Engineer: The target is a polymerase nucleotidyl transferase domain-containing protein from Candidatus Yanofskybacteria, and the binder is an antibody Fv. What surface does it cover?

Target: MKKKTKKKNAVRRVKTRSTSERFVLNPNYEFYNELRSLVLKASPAEKDKLIKRISNLGRIRLAIISGIFLSTGDDNSGNGNSVADLFIVGDDINRKRLRTFLASLEAEVGREVRFSLMDKEEFEYRFGMFDRFVRVMLENPHEKIINRLGI

Starting design: VH: QVQLVQSGAEVKETGESLNISCKVSGNSSTNRWISWVRQMPGNGLEWMGRINLRFGYTNYRPSFQGHVTISADKSTSTAYLQWRSLKASDTAMYYCARPGEADPDDDYTPNSLAIWGQGTMVTVSS VL: EIVMTQSPLTLPVTPGAPASISCRSSQSLLFPNGGTVLDWYLQKPGQSPQLLIYLASNGFSGVPDRFSGSGSGTDFTLKISRVEAEDVGVYYCMQSLRRFDFGQGTRLEIK

Modelled complex:
Amino acid sequence: MKKKTKKKNAVRRVKTRSTSERFVLNPNYEFYNELRSLVLKASPAEKDKLIKRISNLGRIRLAIISGIFLSTGDDNSGNGNSVADLFIVGDDINRKRLRTFLASLEAEVGREVRFSLMDKEEFEYRFGMFDRFVRVMLENPHEKIINRLGI
Amino acid sequence: QVQLVQSGAEVKETGESLNISCKVSGNSSTNRWISWVRQMPGNGLEWMGRINLRFGYTNYRPSFQGHVTISADKSTSTAYLQWRSLKASDTAMYYCARPGEADPDDDYTPNSLAIWGQGTMVTVSS
Amino acid sequence: EIVMTQSPLTLPVTPGAPASISCRSSQSLLFPNGGTVLDWYLQKPGQSPQLLIYLASNGFSGVPDRFSGSGSGTDFTLKISRVEAEDVGVYYCMQSLRRFDFGQGTRLEIK
């Protein structure tokens, strides 16, 4: 009866751009996914930089990485049922900073990042009603890189 | 079949601490929310706050934040409502309540409070 | 917090007659891409509250068909087609969109 939500497509695509002398991973490189995954996992400094970039978007309550950020370079076969790569709960989000951040992140990663955003009120409602998206994000392999909710 | 069993009635004096409990019994562990609801003598229902027994996450009605503490023991599936220092105005019936069982195949389960405890009467004398 | 206002606060009814209870919220209770998150509860004398209606119009398991809910947005109605003696008690609406807020209650009495 009250069986479904309509909100499943929070993933956004952002165009890749190159405007500087920075090196970007070649997405056609034979082991691209494996190399990219290893860089993220093997670099605590890169994770700390990601946390700081996310924190600058607004009042961040929760930030979860999953999917491509936790896989060993496979296109999600290692994480099975992941529904998003980056999930953020936050308020007063600066939309311009968010667009810039996502475009930059996708360029650095070399592929689409499945992204979802909720404010704290929407999260509390969906978390309370055992919403499938929230439930699956918390049940499947994930890492809480910012956790001000204490979950 | 899930039931909520609350601790017995309490008679206390102003300034004393108190901890009342709500134990979940039955075969469900999927949807782990427990809410506390106050009913002062002759008055209506007031939601106080809730806890998720799986995650330990709590919300409070702002008017109750800092005045009571909601906690849990995950190993015994028990939620607690605690006061550090009782006031005469804390005299009330206290219910715990929770949503119905979640079906993993559903997109969500309503927050509706389908299951209620029997209530715990707390009387605080000056 | 969402203010929930019920009317009337006391409702005397002749046995077998219909009854209607109004509930108004200070904000819309429509969840985007979802239902209207308004519940009705009955507290019979000396008992714990029990759920009657969820998502504005859905009867909970075991609730007689004479109970029905309707409404949208901010205005909601609980109807009892034929009041019986066992229906005596206090009726509460509750919103569950932003945590929980109860209405003041409506005490249904048999004349």

Analyst: It covers a largely helical patch near the target's C-terminus. Tyr125, Phe127, Met129 and Phe130 offer aromatic and nonpolar surface, flanked by charged residues such as Glu124, Arg132, Arg135 and Glu139. All structures and outcomes here are computed, and none is measured. Binder residues carry HC or LC for heavy or light chain, and the rest are the target's. Numbering is sequential along each chain.

Engineer: How does HC Pro110Val in CDR-H3 fare, together with LC Asn58Thr in CDR-L2?

Analyst: The pair is a large predicted loss against the start. Neither original residue touches the target consistently, and the candidate cannot be placed reliably, so contacts don't explain it. Proline may help shape CDR-H3, but either mutation could be responsible. The start remains the working design.

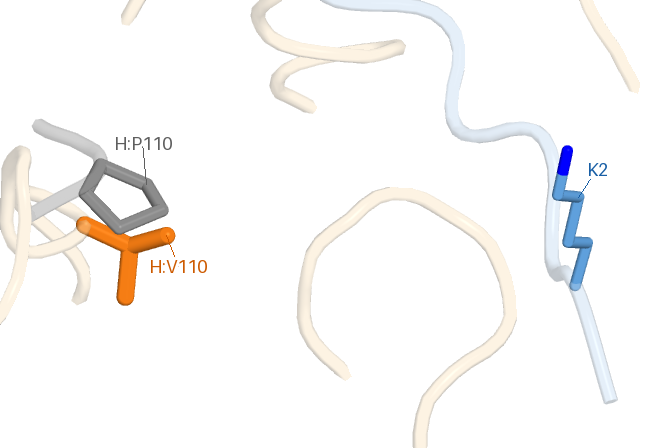
HC Pro110Val is shown with target Lys2, with the old side chain gray, the new one orange and the target blue. Here and below, any dashes link polar atoms that lie close in one sampled model; the text goes by what most predictions agree on, which may be fewer bonds.

Engineer: What about HC Tyr108Pro, in CDR-H3?

Analyst: It scores far below the working design. The tyrosine rests against Met129, and with proline the binding arrangement becomes uncertain. Proline removes the aromatic ring and restricts the backbone, and either change could unsettle the loop.

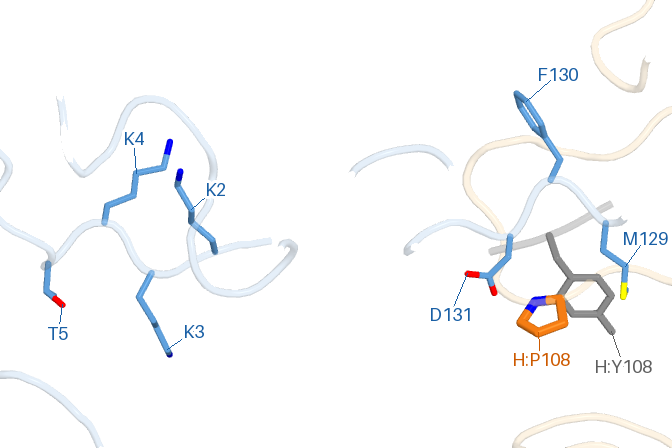
HC Tyr108Pro is shown with target residues including Met129, Phe130 and Asp131.

Engineer: And HC Thr30Ser with LC Val37Ile, in the first CDR of each chain?

Analyst: Together they are predicted to impair binding. HC Thr30 lies against Phe130 and LC Val37 against Tyr125, while the candidate's contacts are uncertain. Serine gives up a methyl group and isoleucine adds one, so lost packing or crowding is plausible. Neither mutation is kept.

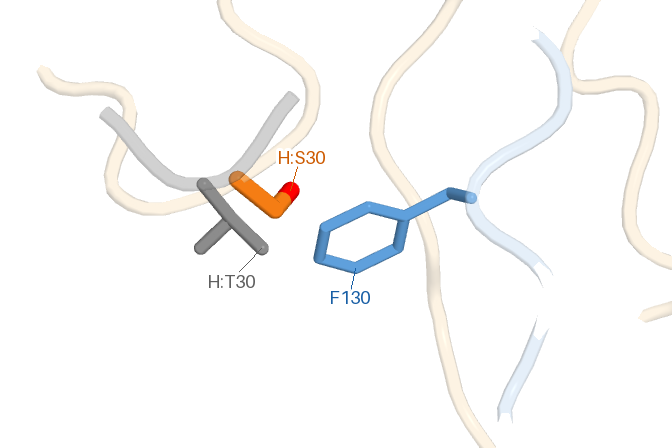
HC Thr30Ser is overlaid on the earlier design's pose beside target Phe130.

Engineer: What does HC Asp107Leu do in CDR-H3?

Analyst: It brings a large predicted loss. The aspartate forms a salt bridge with Arg132, and their backbones share a hydrogen bond. The leucine candidate has no dependable placement. Losing the negative charge beside an arginine is a likely cause.

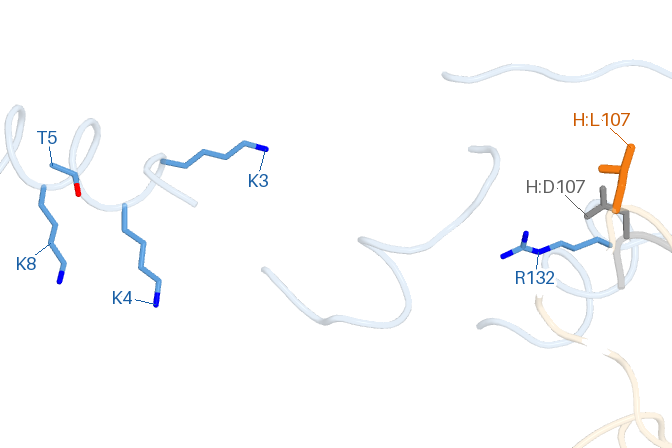
HC Asp107Leu is shown with target Arg132, Lys3, Lys4, Thr5 and Lys8.

Engineer: How about LC Phe31Tyr, in CDR-L1?

Analyst: That is a predicted gain, and it becomes the working design. Both rings sit against Tyr125. The added hydroxyl may suit a partly exposed site while preserving aromatic packing, but no new hydrogen bond appears to explain the gain.

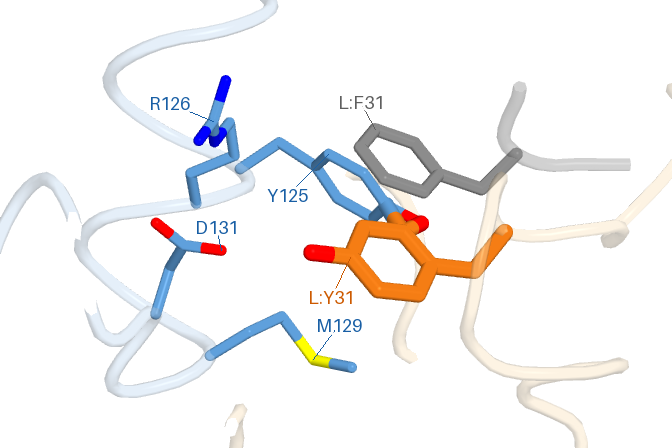
LC Phe31Tyr is shown with target Tyr125, Arg126, Met129 and Asp131.

Engineer: Back in CDR-H3, what happens with HC Tyr108Leu?

Analyst: The candidate scores far below the working design. Tyrosine's contact with Met129 gives way to a complex too uncertain to interpret. Leucine is hydrophobic and lacks proline's backbone restriction, so the two losses together suggest that the tyrosine side chain itself matters, perhaps for its broad, flat ring.

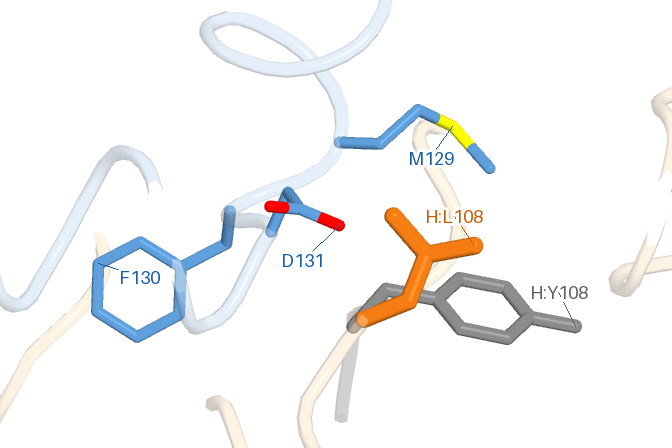
HC Tyr108Leu is overlaid on the earlier design's pose with target Met129, Phe130 and Asp131.

Engineer: What about HC Phe55Tyr, in CDR-H2?

Analyst: It is predicted to improve binding and is carried forward. In the working design, phenylalanine meets Phe127 and Leu138. Tyrosine keeps both and reaches Ile151, a contact also seen in the starting design. Next door, HC Arg54 gains packing against Glu139. The slightly longer side chain may fill this nonpolar patch better.

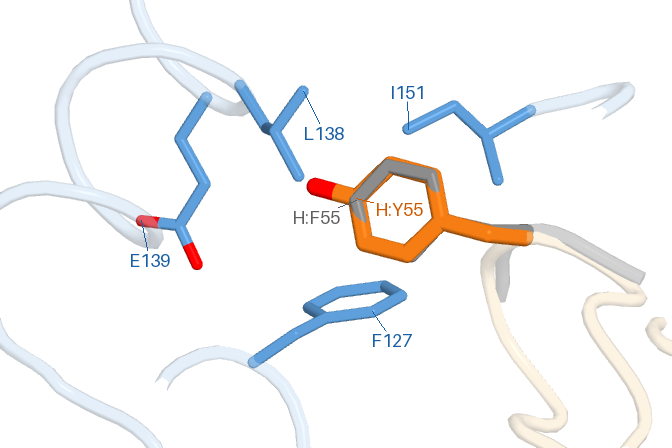
HC Phe55Tyr is shown with target Phe127, Leu138, Glu139 and Ile151.

Engineer: And HC Thr109Asn, in CDR-H3?

Analyst: The predicted loss is large. Threonine's backbone hydrogen-bonds to the backbone of Met129, and the candidate settles into no trustworthy arrangement. Asparagine could in principle make the same bond, so threonine's branched side chain may be what holds the backbone in position.

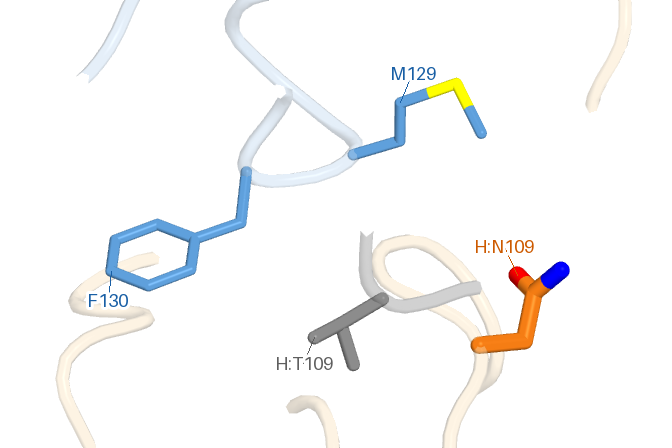
HC Thr109Asn is overlaid on the earlier design's pose with target Met129 and Phe130.

Engineer: How do HC Asp107Pro and HC Asn111Leu fare together in that loop?

Analyst: They score below the working design and are dropped. Proline retains the backbone hydrogen bond to Arg132. Leucine touches Tyr125, Gly128 and Met129 but gives up asparagine's hydrogen bond to the Met129 backbone, while LC Tyr31 gains one to Glu122. The added contacts may not repay the lost polar bond or charge, though the two mutations' effects can't be separated.

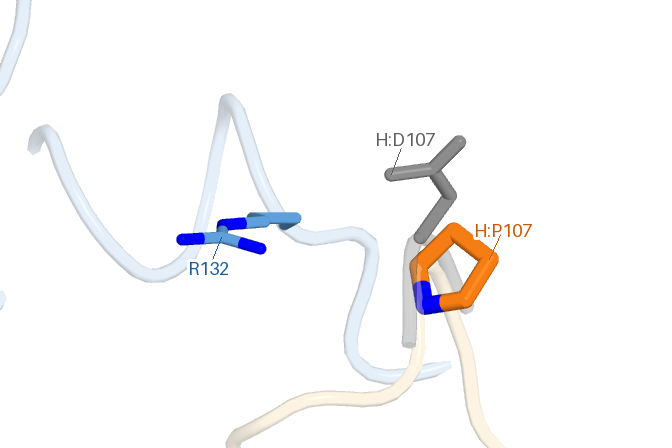
HC Asp107Pro is shown with target Arg132.

Engineer: What does LC Pro32Lys do in CDR-L1?

Analyst: Predicted binding is essentially unchanged. Proline has no lasting contact with the target, whereas lysine forms a salt bridge with Glu122. Exposed charge pairs often barely repay the cost of shedding water and ordering a flexible side chain, which may apply here. Proline stays.

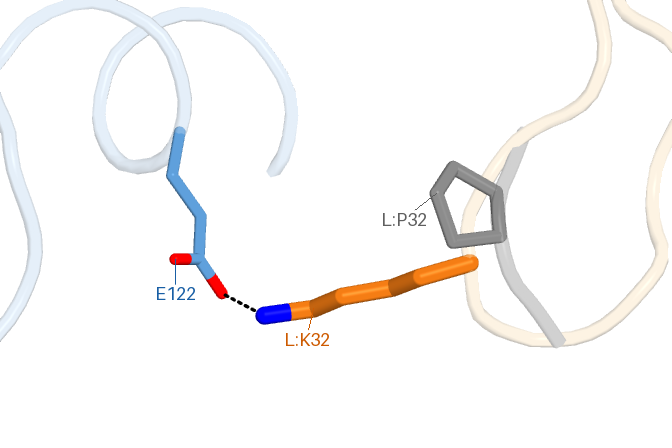
LC Pro32Lys is shown with target Glu122.

Engineer: And LC Gly35Leu with LC Val37His, in the same loop?

Analyst: This candidate scores far above the working design and replaces it. Beforehand, the glycine makes no consistent contact and the valine only grazes Tyr125. Histidine hydrogen-bonds to Tyr125 and nestles against both it and Met129, while leucine brushes the same residues. LC Asn33 also gains a hydrogen bond to Tyr125. A polar ring seems well suited to a tyrosine, which offers both packing surface and a hydroxyl, but the credit belongs to the pair.

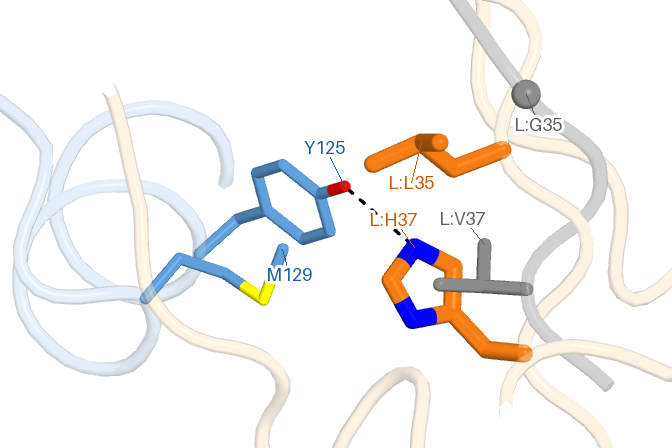
LC Val37His and LC Gly35Leu are shown with target Tyr125 and Met129.

Engineer: What about HC Pro104Glu, in CDR-H3?

Analyst: It scores about level with the working design and isn't kept. Either residue hydrogen-bonds to Arg135 through its own backbone, and the new carboxylate forms no salt bridge. HC Tyr57 picks up packing against Glu124, without evident benefit.

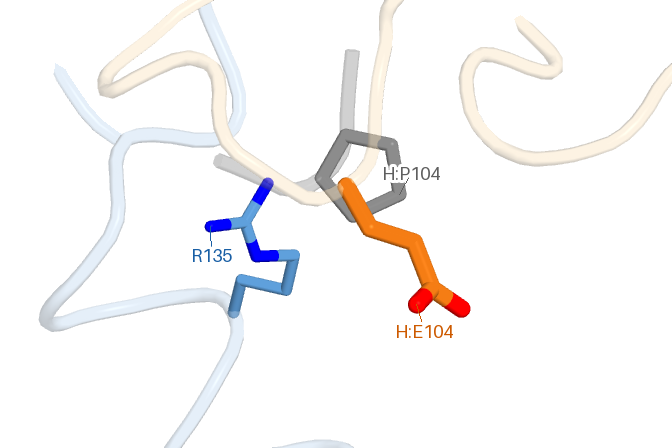
HC Pro104Glu is shown with target Arg135.

Engineer: And the shorter acid, HC Pro104Asp?

Analyst: There is no clear predicted gain or loss, so proline stays. The backbone bond to Arg135 gives way to glancing contact with Arg132 and Arg135. Elsewhere, HC Tyr55 meets Phe130, HC Tyr108 meets Asp131, and the HC Asp106 backbone bonds to Arg132. Meanwhile HC Ala102 loses Phe130 and HC Asn111 loses Met129. These shifts may cancel out.

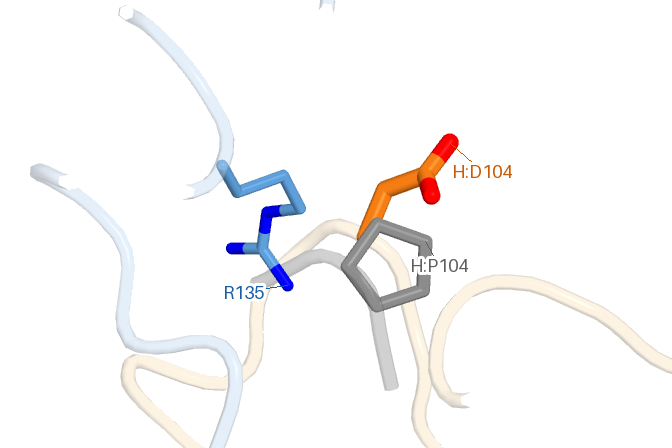
HC Pro104Asp is shown with target Arg135.

Engineer: How does LC Leu97Ile fare in CDR-L3?

Analyst: It leaves predicted binding about where it is, and leucine is retained. Both isomers lean on Tyr125, and HC Tyr57 adds packing against Glu124. This contact seems to tolerate either branching pattern.

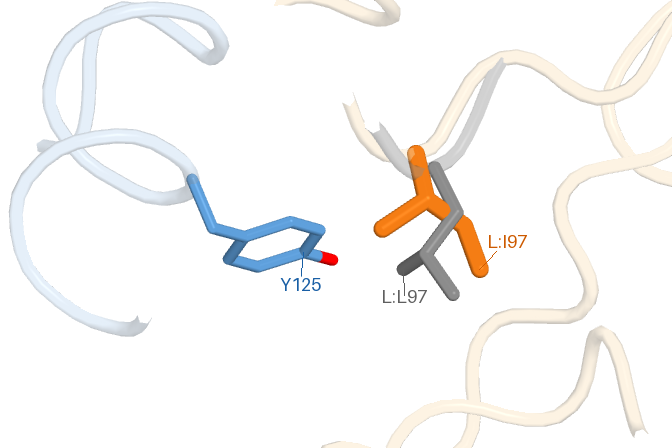
LC Leu97Ile is shown with target Tyr125, with the old binder overlaid on the new pose.

Engineer: What happens with HC Asp107Ile plus LC Asn33Leu?

Analyst: They are predicted to impair binding severely. In the working design, HC Asp107 holds Arg132 by a salt bridge and a backbone hydrogen bond, and LC Asn33 hydrogen-bonds to Tyr125. The candidate's placement is unreliable, and neither nonpolar side chain can supply that polar chemistry. The result fits the earlier losses at HC position 107, though either mutation may contribute.

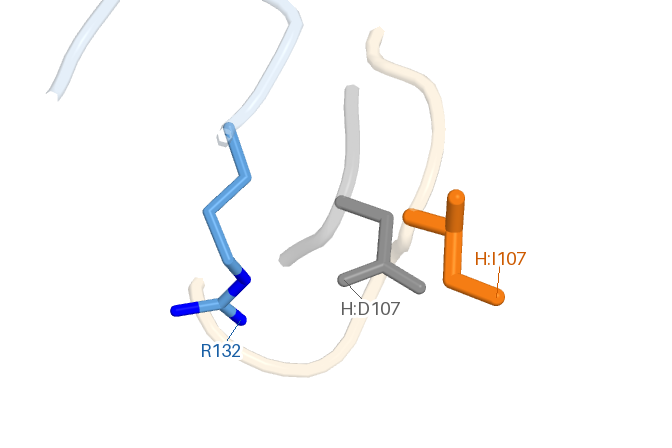
HC Asp107Ile is overlaid on the earlier design's pose beside target Arg132.

Engineer: And HC Ala102Met with HC Asn111Tyr, both in CDR-H3?

Analyst: That is a predicted loss, so neither is kept. Methionine preserves alanine's contact with Phe130 and extends to Arg135. Where asparagine lies against Met129, tyrosine also covers Tyr125 and Gly128 and hydrogen-bonds to the backbones of Glu124 and Tyr125. HC Tyr55 gains Phe130, and HC Tyr108 gains Asp131. These richer contacts don't explain the loss, though the added bulk might strain the loop.

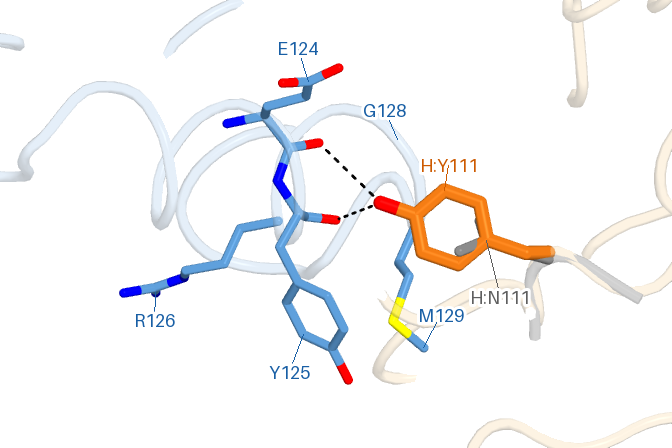
HC Asn111Tyr is shown with target Glu124, Tyr125, Arg126, Gly128 and Met129.

Engineer: What does HC Pro104Tyr do?

Analyst: It scores about the same as the working design, which stands. Tyrosine makes the same backbone hydrogen bond to Arg135 as proline. With both acids also neutral, side-chain identity seems to matter little here.

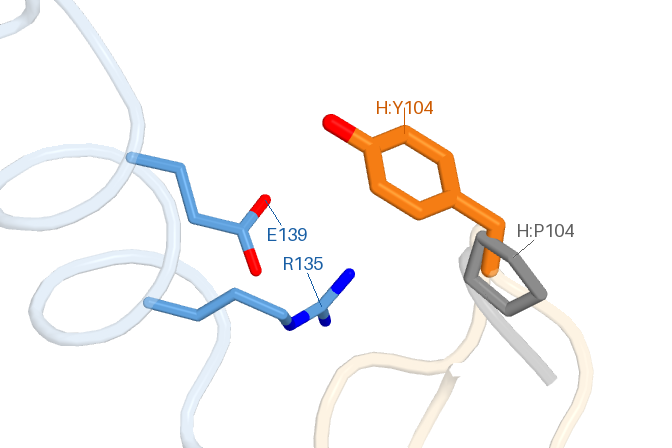
HC Pro104Tyr is shown with target Arg135 and Glu139.

Engineer: Which design comes out best overall?

Analyst: The one carrying HC Phe55Tyr, LC Phe31Tyr, LC Gly35Leu and LC Val37His. It scores far above the start, and its interface is predicted with confidence.

Final design: VH: QVQLVQSGAEVKETGESLNISCKVSGNSSTNRWISWVRQMPGNGLEWMGRINLRYGYTNYRPSFQGHVTISADKSTSTAYLQWRSLKASDTAMYYCARPGEADPDDDYTPNSLAIWGQGTMVTVSS VL: EIVMTQSPLTLPVTPGAPASISCRSSQSLLYPNGLTHLDWYLQKPGQSPQLLIYLASNGFSGVPDRFSGSGSGTDFTLKISRVEAEDVGVYYCMQSLRRFDFGQGTRLEIK

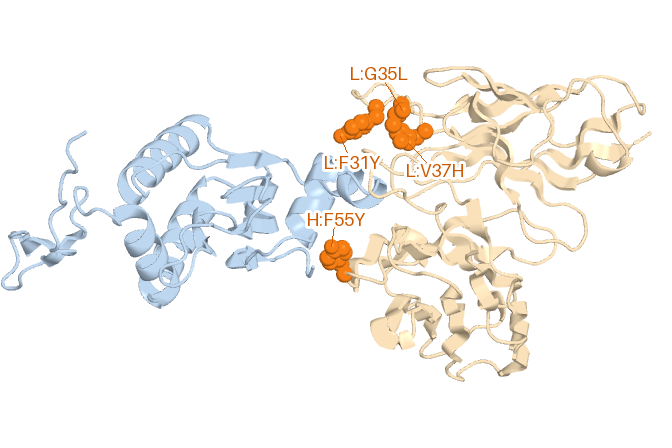
The final complex is shown with the target pale blue, the binder pale orange and the side chains that differ from the start as orange spheres.

Engineer: So what does this target want from a binder?

Analyst: The predictions favor surrounding Tyr125 with both packing and hydrogen bonds. That means tyrosine at LC 31, asparagine at LC 33, histidine at LC 37 paired with leucine at LC 35, and leucine or isoleucine at LC 97. Around Phe127 they favor aromatics: HC Trp33, HC Tyr55 and HC Tyr57. At the rim, HC Arg54 pairs with Glu139 and LC Arg99 with Glu124. Of those aromatics around Phe127 and the rim arginines, only HC 55 is tested by mutation.

Along Met129 to Arg135, they favor preserving CDR-H3 and its backbone hydrogen bonds, with aspartate at HC 107, tyrosine at HC 108 and threonine at HC 109. HC 104 is tolerant. The changes to avoid are nonpolar replacements for HC Asp107, removing the HC Tyr108 ring and swapping HC Thr109 for asparagine. Replacing HC Pro110 or enlarging HC Asn111 also looks risky, though that evidence comes only from paired mutations. An extra salt bridge or a broader contact does not by itself ensure a predicted gain.